Researcher: The target is an acetyltransferase from Mycetocola reblochoni, or possibly one domain of it: MSIDTVRPVSERDFFLWYPLFSRHAGGTDEAPVSDRIAVQLWQWLTTDAEAIQGRLLLGEDGDVRAVAHVRSVPVTTTATRSLVIDDLFAADPSDTAATIALFDAVTTEARDGGYTTVRWQDDVAELGDAGELVEDLWRELPL

The starting minibinder is: LERLIRVVLMYIVLILKMNQLKNQGRSTVRAFMYLMLQKLEEIRKEDPEIAEELKEEFYERFSEVTGIPVEEAKRMAREVIEENEQ

A model of the two together, with the target as the first chain:
């Protein structure tokens, strides 16, 4: 019997999700993440699965141990899909096991769903040297 | 009609979770206020009369759970909108 579960984020999870996301985005109790940013992301997560999806790793008590935000992205030159992890963070930053467990669950789900790659920014220390570092050059024009 | 029902159901889910406001810090309470106002605006675009009824129920429920008087909750709503839409 699994002690932890992974499931999609749903509308009922706002109070579990918001404090964790605000801290991840650099917010504090005194200077939280912008409400516009957090609420817009929440509305995408709960209403627009084609844009972005959320996953929660839940512990025995129903508390959230980790959060992931993921996007399904077509790879044009191979006609395949990549799963892009935009955010992956634990409720307790020292809980390395939670981060790894959620990463493994997301990767397993992607493999079962026919994705060919999983991509993330090389800023998740818990994952160390996992995967292969890919050099992509992007230009940005502010509008 | 189908969009209206879907948004109202999501709104109701959040209403049913409002007791959790008793255990939340100021930033979470204000973010929740903004979320609910965005949901009410989505409903208003489909059916203004339903949205107005739900907004009044929201302020009454918010006041009941938090102890903040309804008029003060409405002031908070205006402040949150101004802070996030400028």
């Amino acid at each position: 019997m699994s002690i932890d579960t992974v499931r999609p984020v749903s509308e009922r999870d706002f109070f579990l999700w918001y404090p964790l996301f605000s801290r991840h985005a650099g917010g504090t109790d005194e200077a939280p993440v912008s409400d516009r940013i957090a609420v817009q992301l929440w509305q995408w997560l709960t209403t627009d699965a084609e844009a972005i999806q959320g996953r929660l790793l839940l512990g025995e008590d129903g508390d959230v141990r980790a959060v992931a935000h993921v996007r399904s992205v077509p790879v044009t030159t191979t006609a395949t899909r990549s799963l892009v992890i935009d955010d992956l963070f634990a409720a307790d930053p020292s809980d390395t096991a939670a981060t790894i467990a959620l990463f493994d669950a997301v990767t397993t789900e992607a493999r079962d769903g026919g994705y060919t790659t999983v991509r993330w920014q090389d800023d998740v220390a818990e994952l160390g040297d996992a995967g292969e570092l890919v050099e992509d050059l992007w230009r940005e024009l502010p509008l | 009609l189908e969009r209206l029902i879907r948004v109202v159901l999501m709104y109701i889910v959040l209403i049913l979770k409002m007791n959790q406001l008793k255990n939340q810090g100021r930033s979470t309470v204000r973010a929740f206020m903004y979320l609910m106002l965005q949901k009410l605006e989505e409903i208003r675009k489909e059916d203004p009369e339903i949205a107005e009824e739900l907004k009044e129920e929201f302020y009454e429920r918010f006041s009941e759970v938090t102890g903040i008087p309804v008029e003060e909750a409405k002031r908070m709503a205006r402040e949150v909108i101004e802070e996030n839409e400028q």

All structures and binding effects discussed here are predicted by computation, not measured.

The first candidate has serine in place of Leu1, alanine in place of Ser27 and glutamine in place of Glu42. How does it compare?

Modeller: It is expected to be a stronger binder, and becomes the template. On helix 2, Gln42 gains a hydrogen bond to the target's Gln43, while Ala27 keeps serine's contact with target Pro32, a nonpolar partner that may suit it. Position 1 stays off the interface.

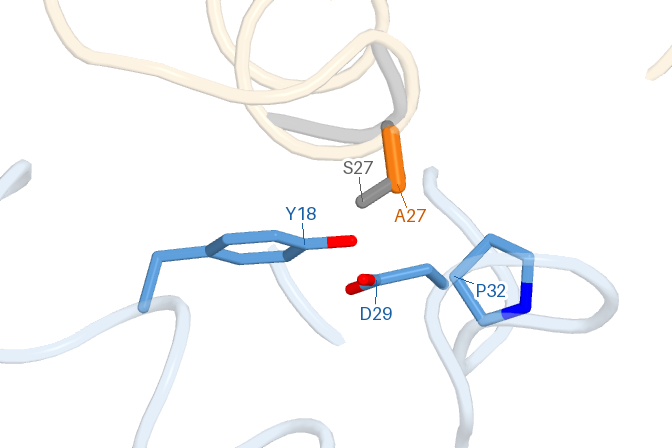
Alanine in place of Ser27 with target Tyr18, Asp29 and Pro32; close-ups show old side chains gray, new ones orange and target residues blue. In every panel, a dashed line is a polar contact in that particular model; the text counts only contacts that most of the models share.

Researcher: What about phenylalanine in place of Leu14, arginine in place of Leu21 and phenylalanine in place of Tyr34?

Modeller: A weaker binder is expected. On helix 1, Phe14 shifts from the target's Glu11 to its Arg12 and Phe15, but Arg21 abandons that Phe15, plausibly losing useful hydrophobic cover. Phe34, on helix 2, retains tyrosine's partners.

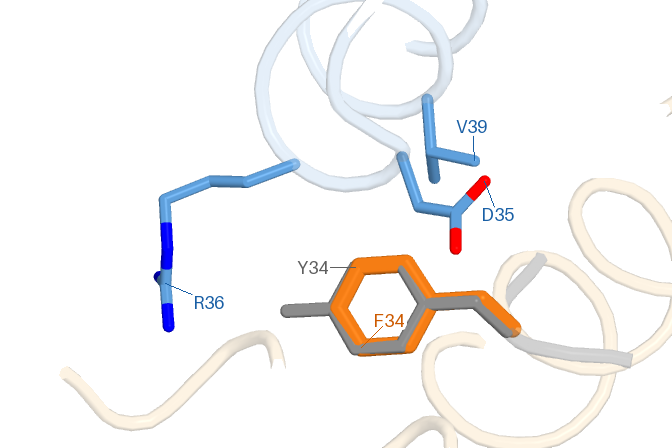
Phenylalanine in place of Tyr34, with target Asp35, Arg36 and Val39.

Researcher: And serine in place of Leu14, proline in place of Leu35 and threonine in place of Asn84?

Modeller: That is expected to be a much weaker binder, with no reliable placement. Leu35 normally nestles against the target's Phe14, Val39 and Trp42, and proline probably disrupts helix 2 there. Helix 4 also gives up Asn84, which hydrogen-bonds to the backbone of target Arg36.

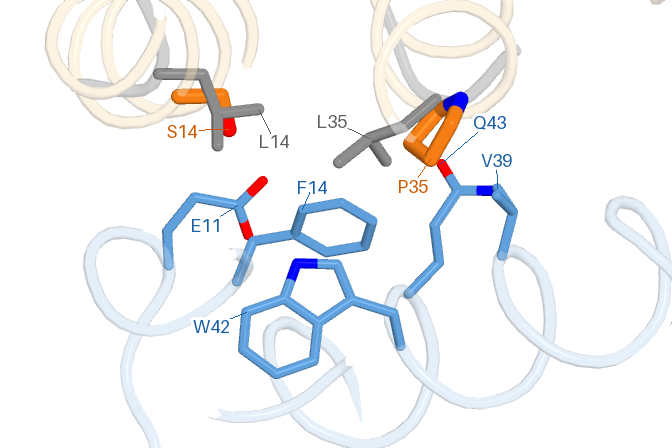
Proline in place of Leu35 and serine in place of Leu14, overlaid on the template's pose near target Glu11, Phe14 and Trp42.

Researcher: Next is glutamate in place of Lys17, valine in place of Leu21 and methionine in place of Tyr34.

Modeller: Expect a weaker binder. Glu17 and Val21, on helix 1, keep their predecessors' partners, but Met34 misses the target's Arg36. A flexible chain may cover that surface less well than a ring.

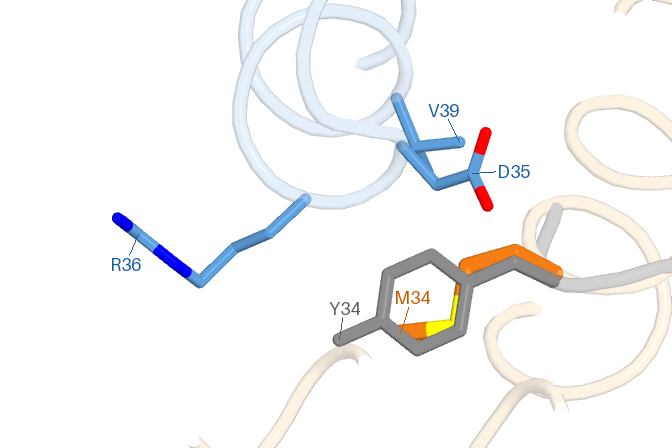
Methionine in place of Tyr34, with target Asp35, Arg36 and Val39.

Researcher: How about arginine in place of Met10, aspartate in place of Lys17 and asparagine in place of Tyr34?

Modeller: It is expected to be a far weaker binder, despite salt bridges from Arg10 to target Glu11 and Asp17 to target Arg12. These positions lose touch with the target's Thr46, Thr47, Phe15 and Arg36, suggesting that exposed charge pairs cannot repay the lost packing.

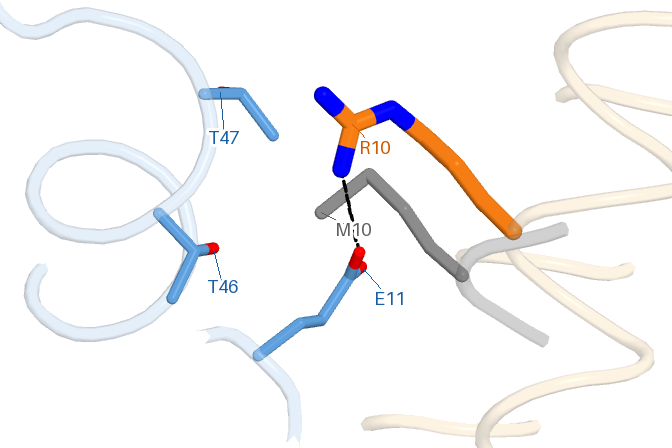
Arginine in place of Met10, with target Glu11, Thr46 and Thr47.

Researcher: Take histidine in place of Arg6, phenylalanine in place of Leu35 and asparagine in place of Gln42.

Modeller: This is expected to be a much weaker binder. Phe35 keeps leucine's partners, yet helix 1 sheds contacts, perhaps displaced by the bulkier ring. The shorter Asn42 loses the hydrogen bond to target Gln43, and position 6 remains unengaged.

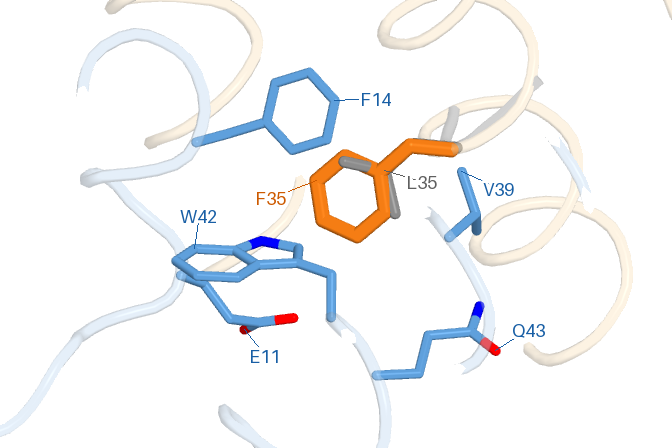
Phenylalanine in place of Leu35, with target Phe14, Val39 and Trp42.

Researcher: What follows from lysine in place of Val13, glycine in place of Ala27 and arginine in place of Asn84?

Modeller: A far weaker binder is expected, and its position is uncertain. Val13 and Asn84 lie against the target's Arg12 and Arg36 respectively, so positive charges could be repelled at both. Glycine may also loosen helix 2.

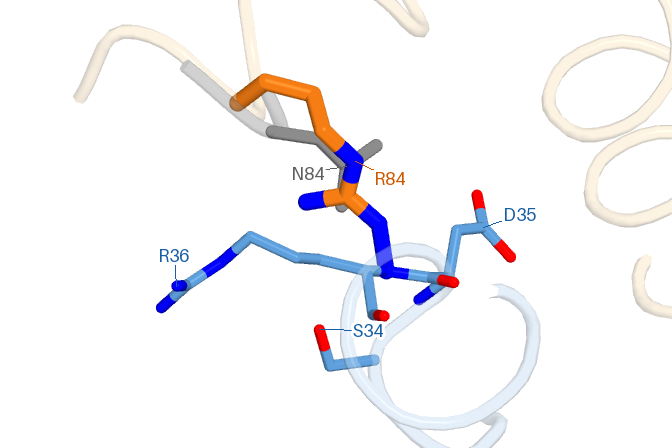
Arginine in place of Asn84, with target Ser34, Asp35 and Arg36.

Researcher: Now leucine in place of Gln20, serine in place of Ala31 and phenylalanine in place of Tyr34.

Modeller: Expect a much weaker binder, without a dependable docking. In the template, Gln20 meets target Phe15 and Ala31 meets target Tyr18. Serine's hydroxyl may fit poorly there, but those contacts hardly explain so large a drop.

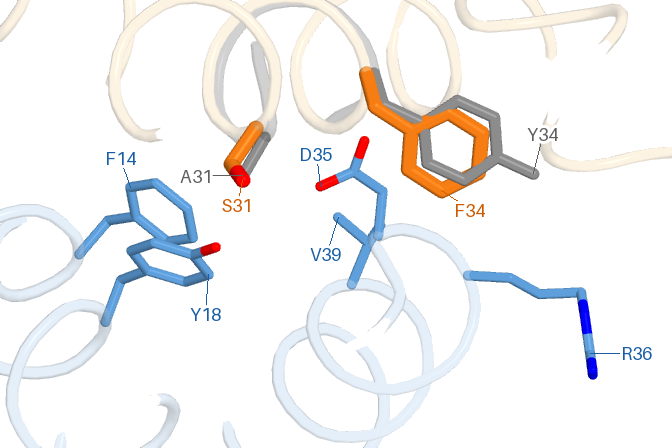
Phenylalanine in place of Tyr34 and serine in place of Ala31, overlaid on the template's pose near target Tyr18 and Arg36.

Researcher: Consider asparagine in place of Ile12, isoleucine in place of Lys17 and alanine in place of Phe58.

Modeller: The candidate is expected to be a far weaker binder. Ile17 still reaches target Phe15, trading the target's Arg12 for its Glu11. Ile12 on helix 1 and Phe58 on helix 3 make no lasting target contact, so replacing them may undermine the binder's own core.

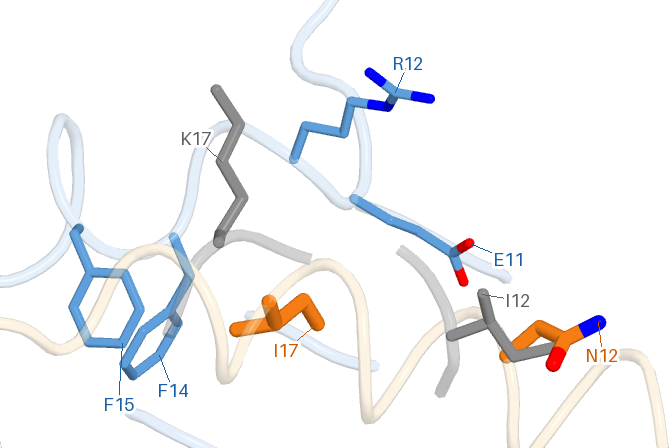
Isoleucine in place of Lys17 and asparagine in place of Ile12, with target Glu11, Arg12 and Phe15.

Researcher: And tyrosine in place of Gln20, valine in place of Ala31 and tyrosine in place of Lys39?

Modeller: It is expected to be a weaker binder. Tyr20 stays on target Phe15, and Tyr39 swaps a salt bridge with target Glu11 for a hydrogen bond to target Trp42. Val31 additionally touches the target's Phe14 and Asp35, which could mean crowding rather than better fit.

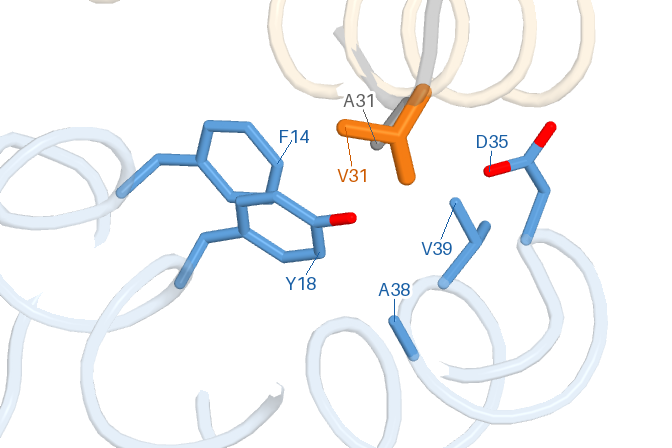
Valine in place of Ala31, with target Phe14, Tyr18 and Asp35.

Researcher: What of isoleucine in place of Phe32, leucine in place of Tyr34 and serine in place of Lys39?

Modeller: A much weaker binder is expected, with no clear binding mode. Helix 2 gives up a salt bridge and both rings, including Phe32 against the target's Phe14 and Phe15. Smaller side chains probably leave gaps.

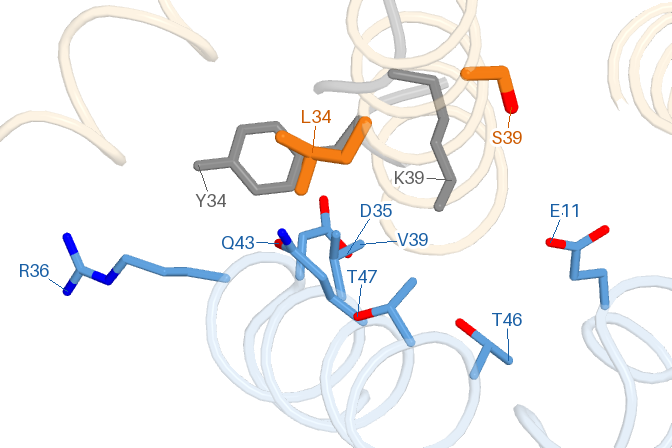
Leucine in place of Tyr34 and serine in place of Lys39, with target Glu11, Arg36 and Val39.

Researcher: Then valine in place of Phe32, isoleucine in place of Leu35 and glycine in place of Lys39?

Modeller: This too is expected to be a far weaker binder, and cannot be placed reliably. Valine and isoleucine branch near the backbone, so they may suit both the helix and the target's aromatic patch poorly.

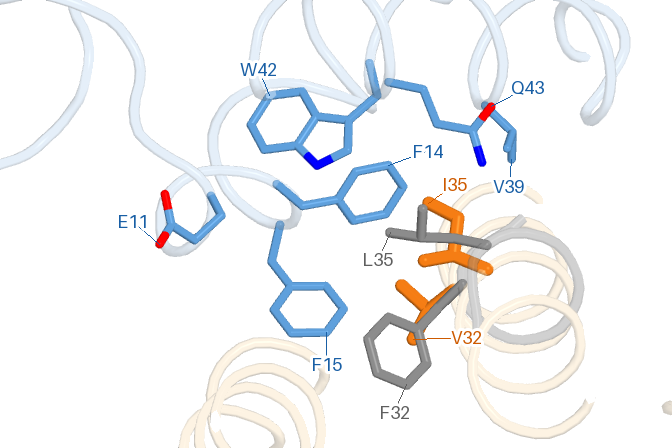
Isoleucine in place of Leu35 and valine in place of Phe32, with target Phe14, Phe15 and Trp42.

Researcher: How about arginine in place of Ala31, isoleucine in place of Phe32 and valine in place of Asn84?

Modeller: Expect a much weaker binder of uncertain orientation. Arginine probably crowds target Tyr18, isoleucine removes aromatic packing, and valine's side chain cannot hydrogen-bond like asparagine's.

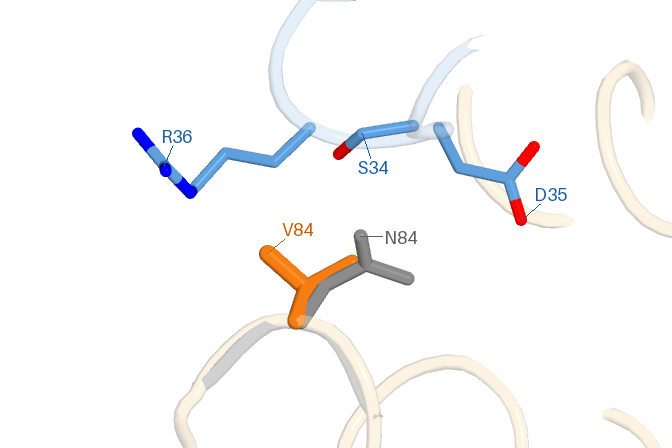
Valine in place of Asn84, overlaid on the template's pose near target Ser34, Asp35 and Arg36.

Researcher: Next, valine in place of Thr28, aspartate in place of Arg30 and glycine in place of Ala31.

Modeller: That is expected to be a far weaker binder, lacking a trustworthy placement. Thr28 normally rests against the target's Phe15 and Tyr18, and Arg30 grazes its Asp35. Aspartate could repel that acid, while glycine removes the methyl facing target Tyr18.

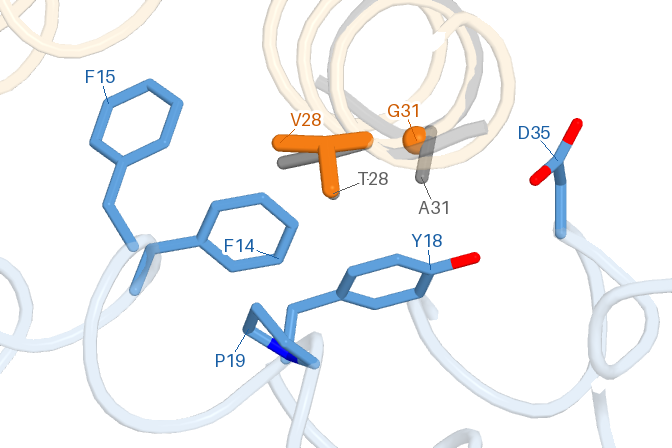
Valine in place of Thr28 and glycine in place of Ala31, overlaid on the template's pose near target Phe15 and Tyr18.

Researcher: And lysine in place of Arg26, methionine in place of Gln38 and isoleucine in place of Val80?

Modeller: It is expected to be about as strong a binder, so the template stands. These conservative changes are peripheral: position 26 is unengaged, 38 on helix 2 only brushes the target's Val39 and Gln43, and 80 on helix 4 skims its Asp35.

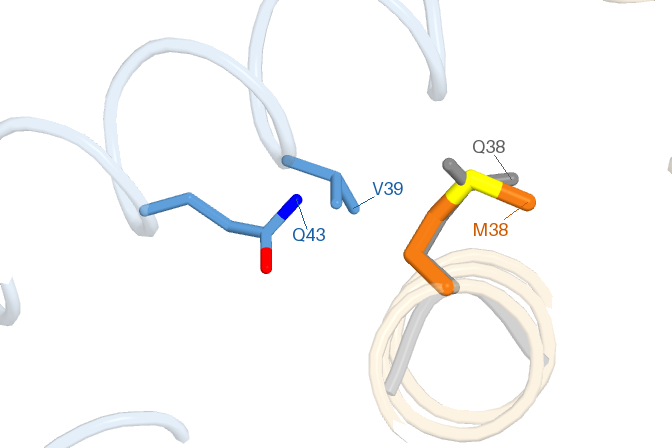
Methionine in place of Gln38, with target Val39 and Gln43.

Researcher: Take alanine in place of Met10, valine in place of Phe32 and isoleucine in place of Leu35.

Modeller: A much weaker binder is expected, again without a credible docking. Lys39 is intact this time, which points toward the recurring changes against the target's aromatic patch, though shortening Met10 may contribute.

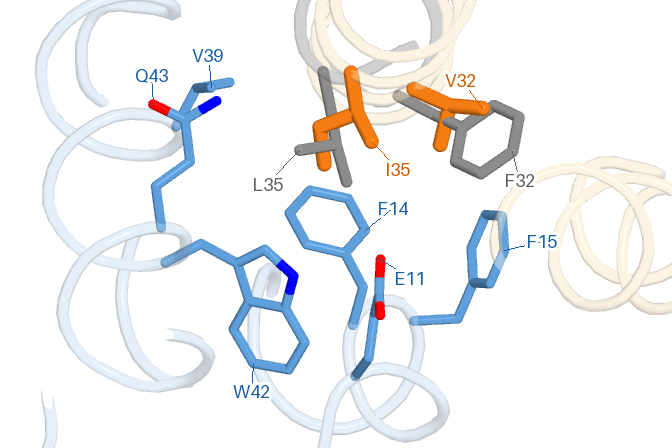
Isoleucine in place of Leu35 and valine in place of Phe32, with target Phe14, Val39 and Trp42.

Researcher: What about methionine in place of Lys17, tryptophan in place of Ala31 and tyrosine in place of Gln42?

Modeller: It is expected to be a far weaker binder, with its position unresolved. Tryptophan is probably too large for alanine's niche beside target Tyr18, although the other changes also disturb contact positions.

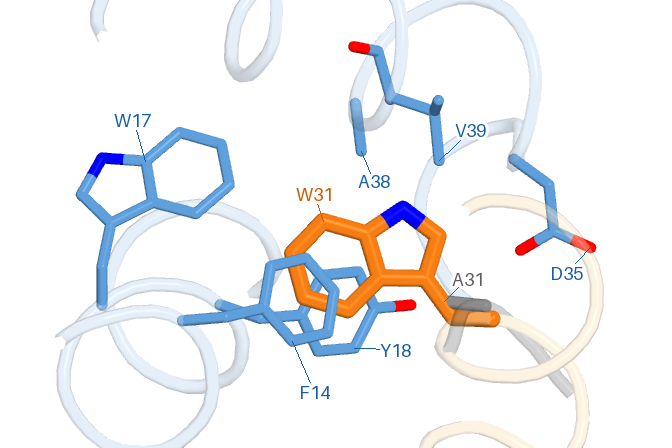
Tryptophan in place of Ala31, overlaid on the template's pose near target Phe14, Tyr18 and Asp35.

Researcher: Now glutamine in place of Met10, isoleucine in place of Lys17 and phenylalanine in place of Gln38.

Modeller: This is expected to be a stronger binder, and becomes the template. Phe38 settles against the target's Val39 and Gln43, while Ile17 meets its Arg12 and Phe15 without lysine's like charge. Gln10 makes only glancing contact. Lys39 leaves target Glu11 and takes over from Gln42 in bonding to target Gln43, and Asn84 gains a hydrogen bond to target Ser34. Better hydrophobic packing is a plausible cause, though no change is isolated.

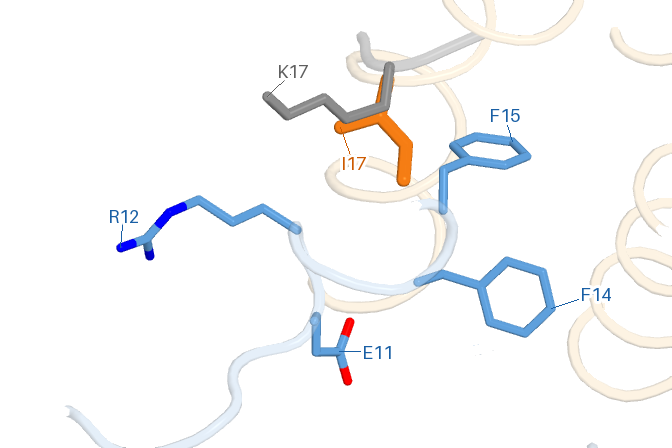
Isoleucine in place of Lys17, with target Glu11, Arg12 and Phe15.

Researcher: And threonine in place of Val13, lysine in place of Asn23 and glycine in place of Ala77?

Modeller: Expect an about equally strong binder, so the template stays. Thr13, shaped like valine, keeps contact with the target's Glu11 and Arg12. Positions 23 and 77, on helices 1 and 4, stay off the interface.

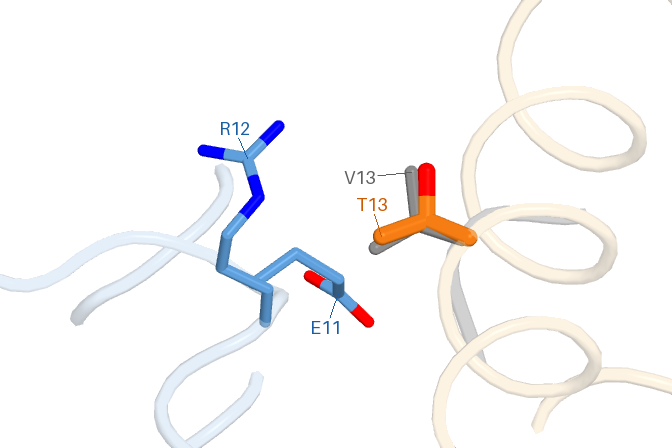
Threonine in place of Val13, with target Glu11 and Arg12.

Researcher: Which design is best overall?

Modeller: The current template, carrying Ser1, Gln10, Ile17, Ala27, Phe38 and Gln42, is expected to be a stronger binder than the start and has a confidently predicted interface: SERLIRVVLQYIVLILIMNQLKNQGRATVRAFMYLMLFKLEQIRKEDPEIAEELKEEFYERFSEVTGIPVEEAKRMAREVIEENEQ

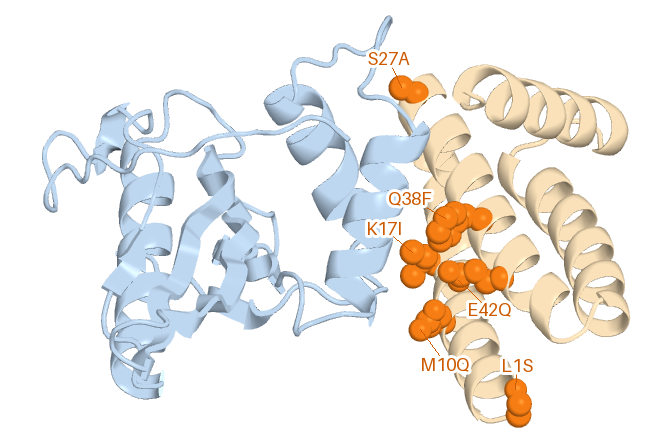
The final complex, with the target pale blue, the binder pale orange and side chains that differ from the start as orange spheres.

Researcher: What does this target want from a binder?

Modeller: The predictions favor close hydrophobic packing from helix 2: aromatic Phe32 against the target's Phe14 and Phe15, Leu35 against its Val39 and Trp42, Tyr34 across its Asp35 and Arg36, and Phe38 beside its Val39 and Gln43. Thr28 and small Ala31 fit against target Tyr18. From helix 1, Ile17 and Leu21 cover target Phe15, with compact valine or threonine at 13. Lys39 and Asn84 supply hydrogen bonds at the edges.

They disfavor bulk at 31, smaller side chains at 32 and 34, proline or glycine within helix 2, trading packing for salt bridges, and stripping the binder's likely core. Because changes always come in groups, each preference remains an inference.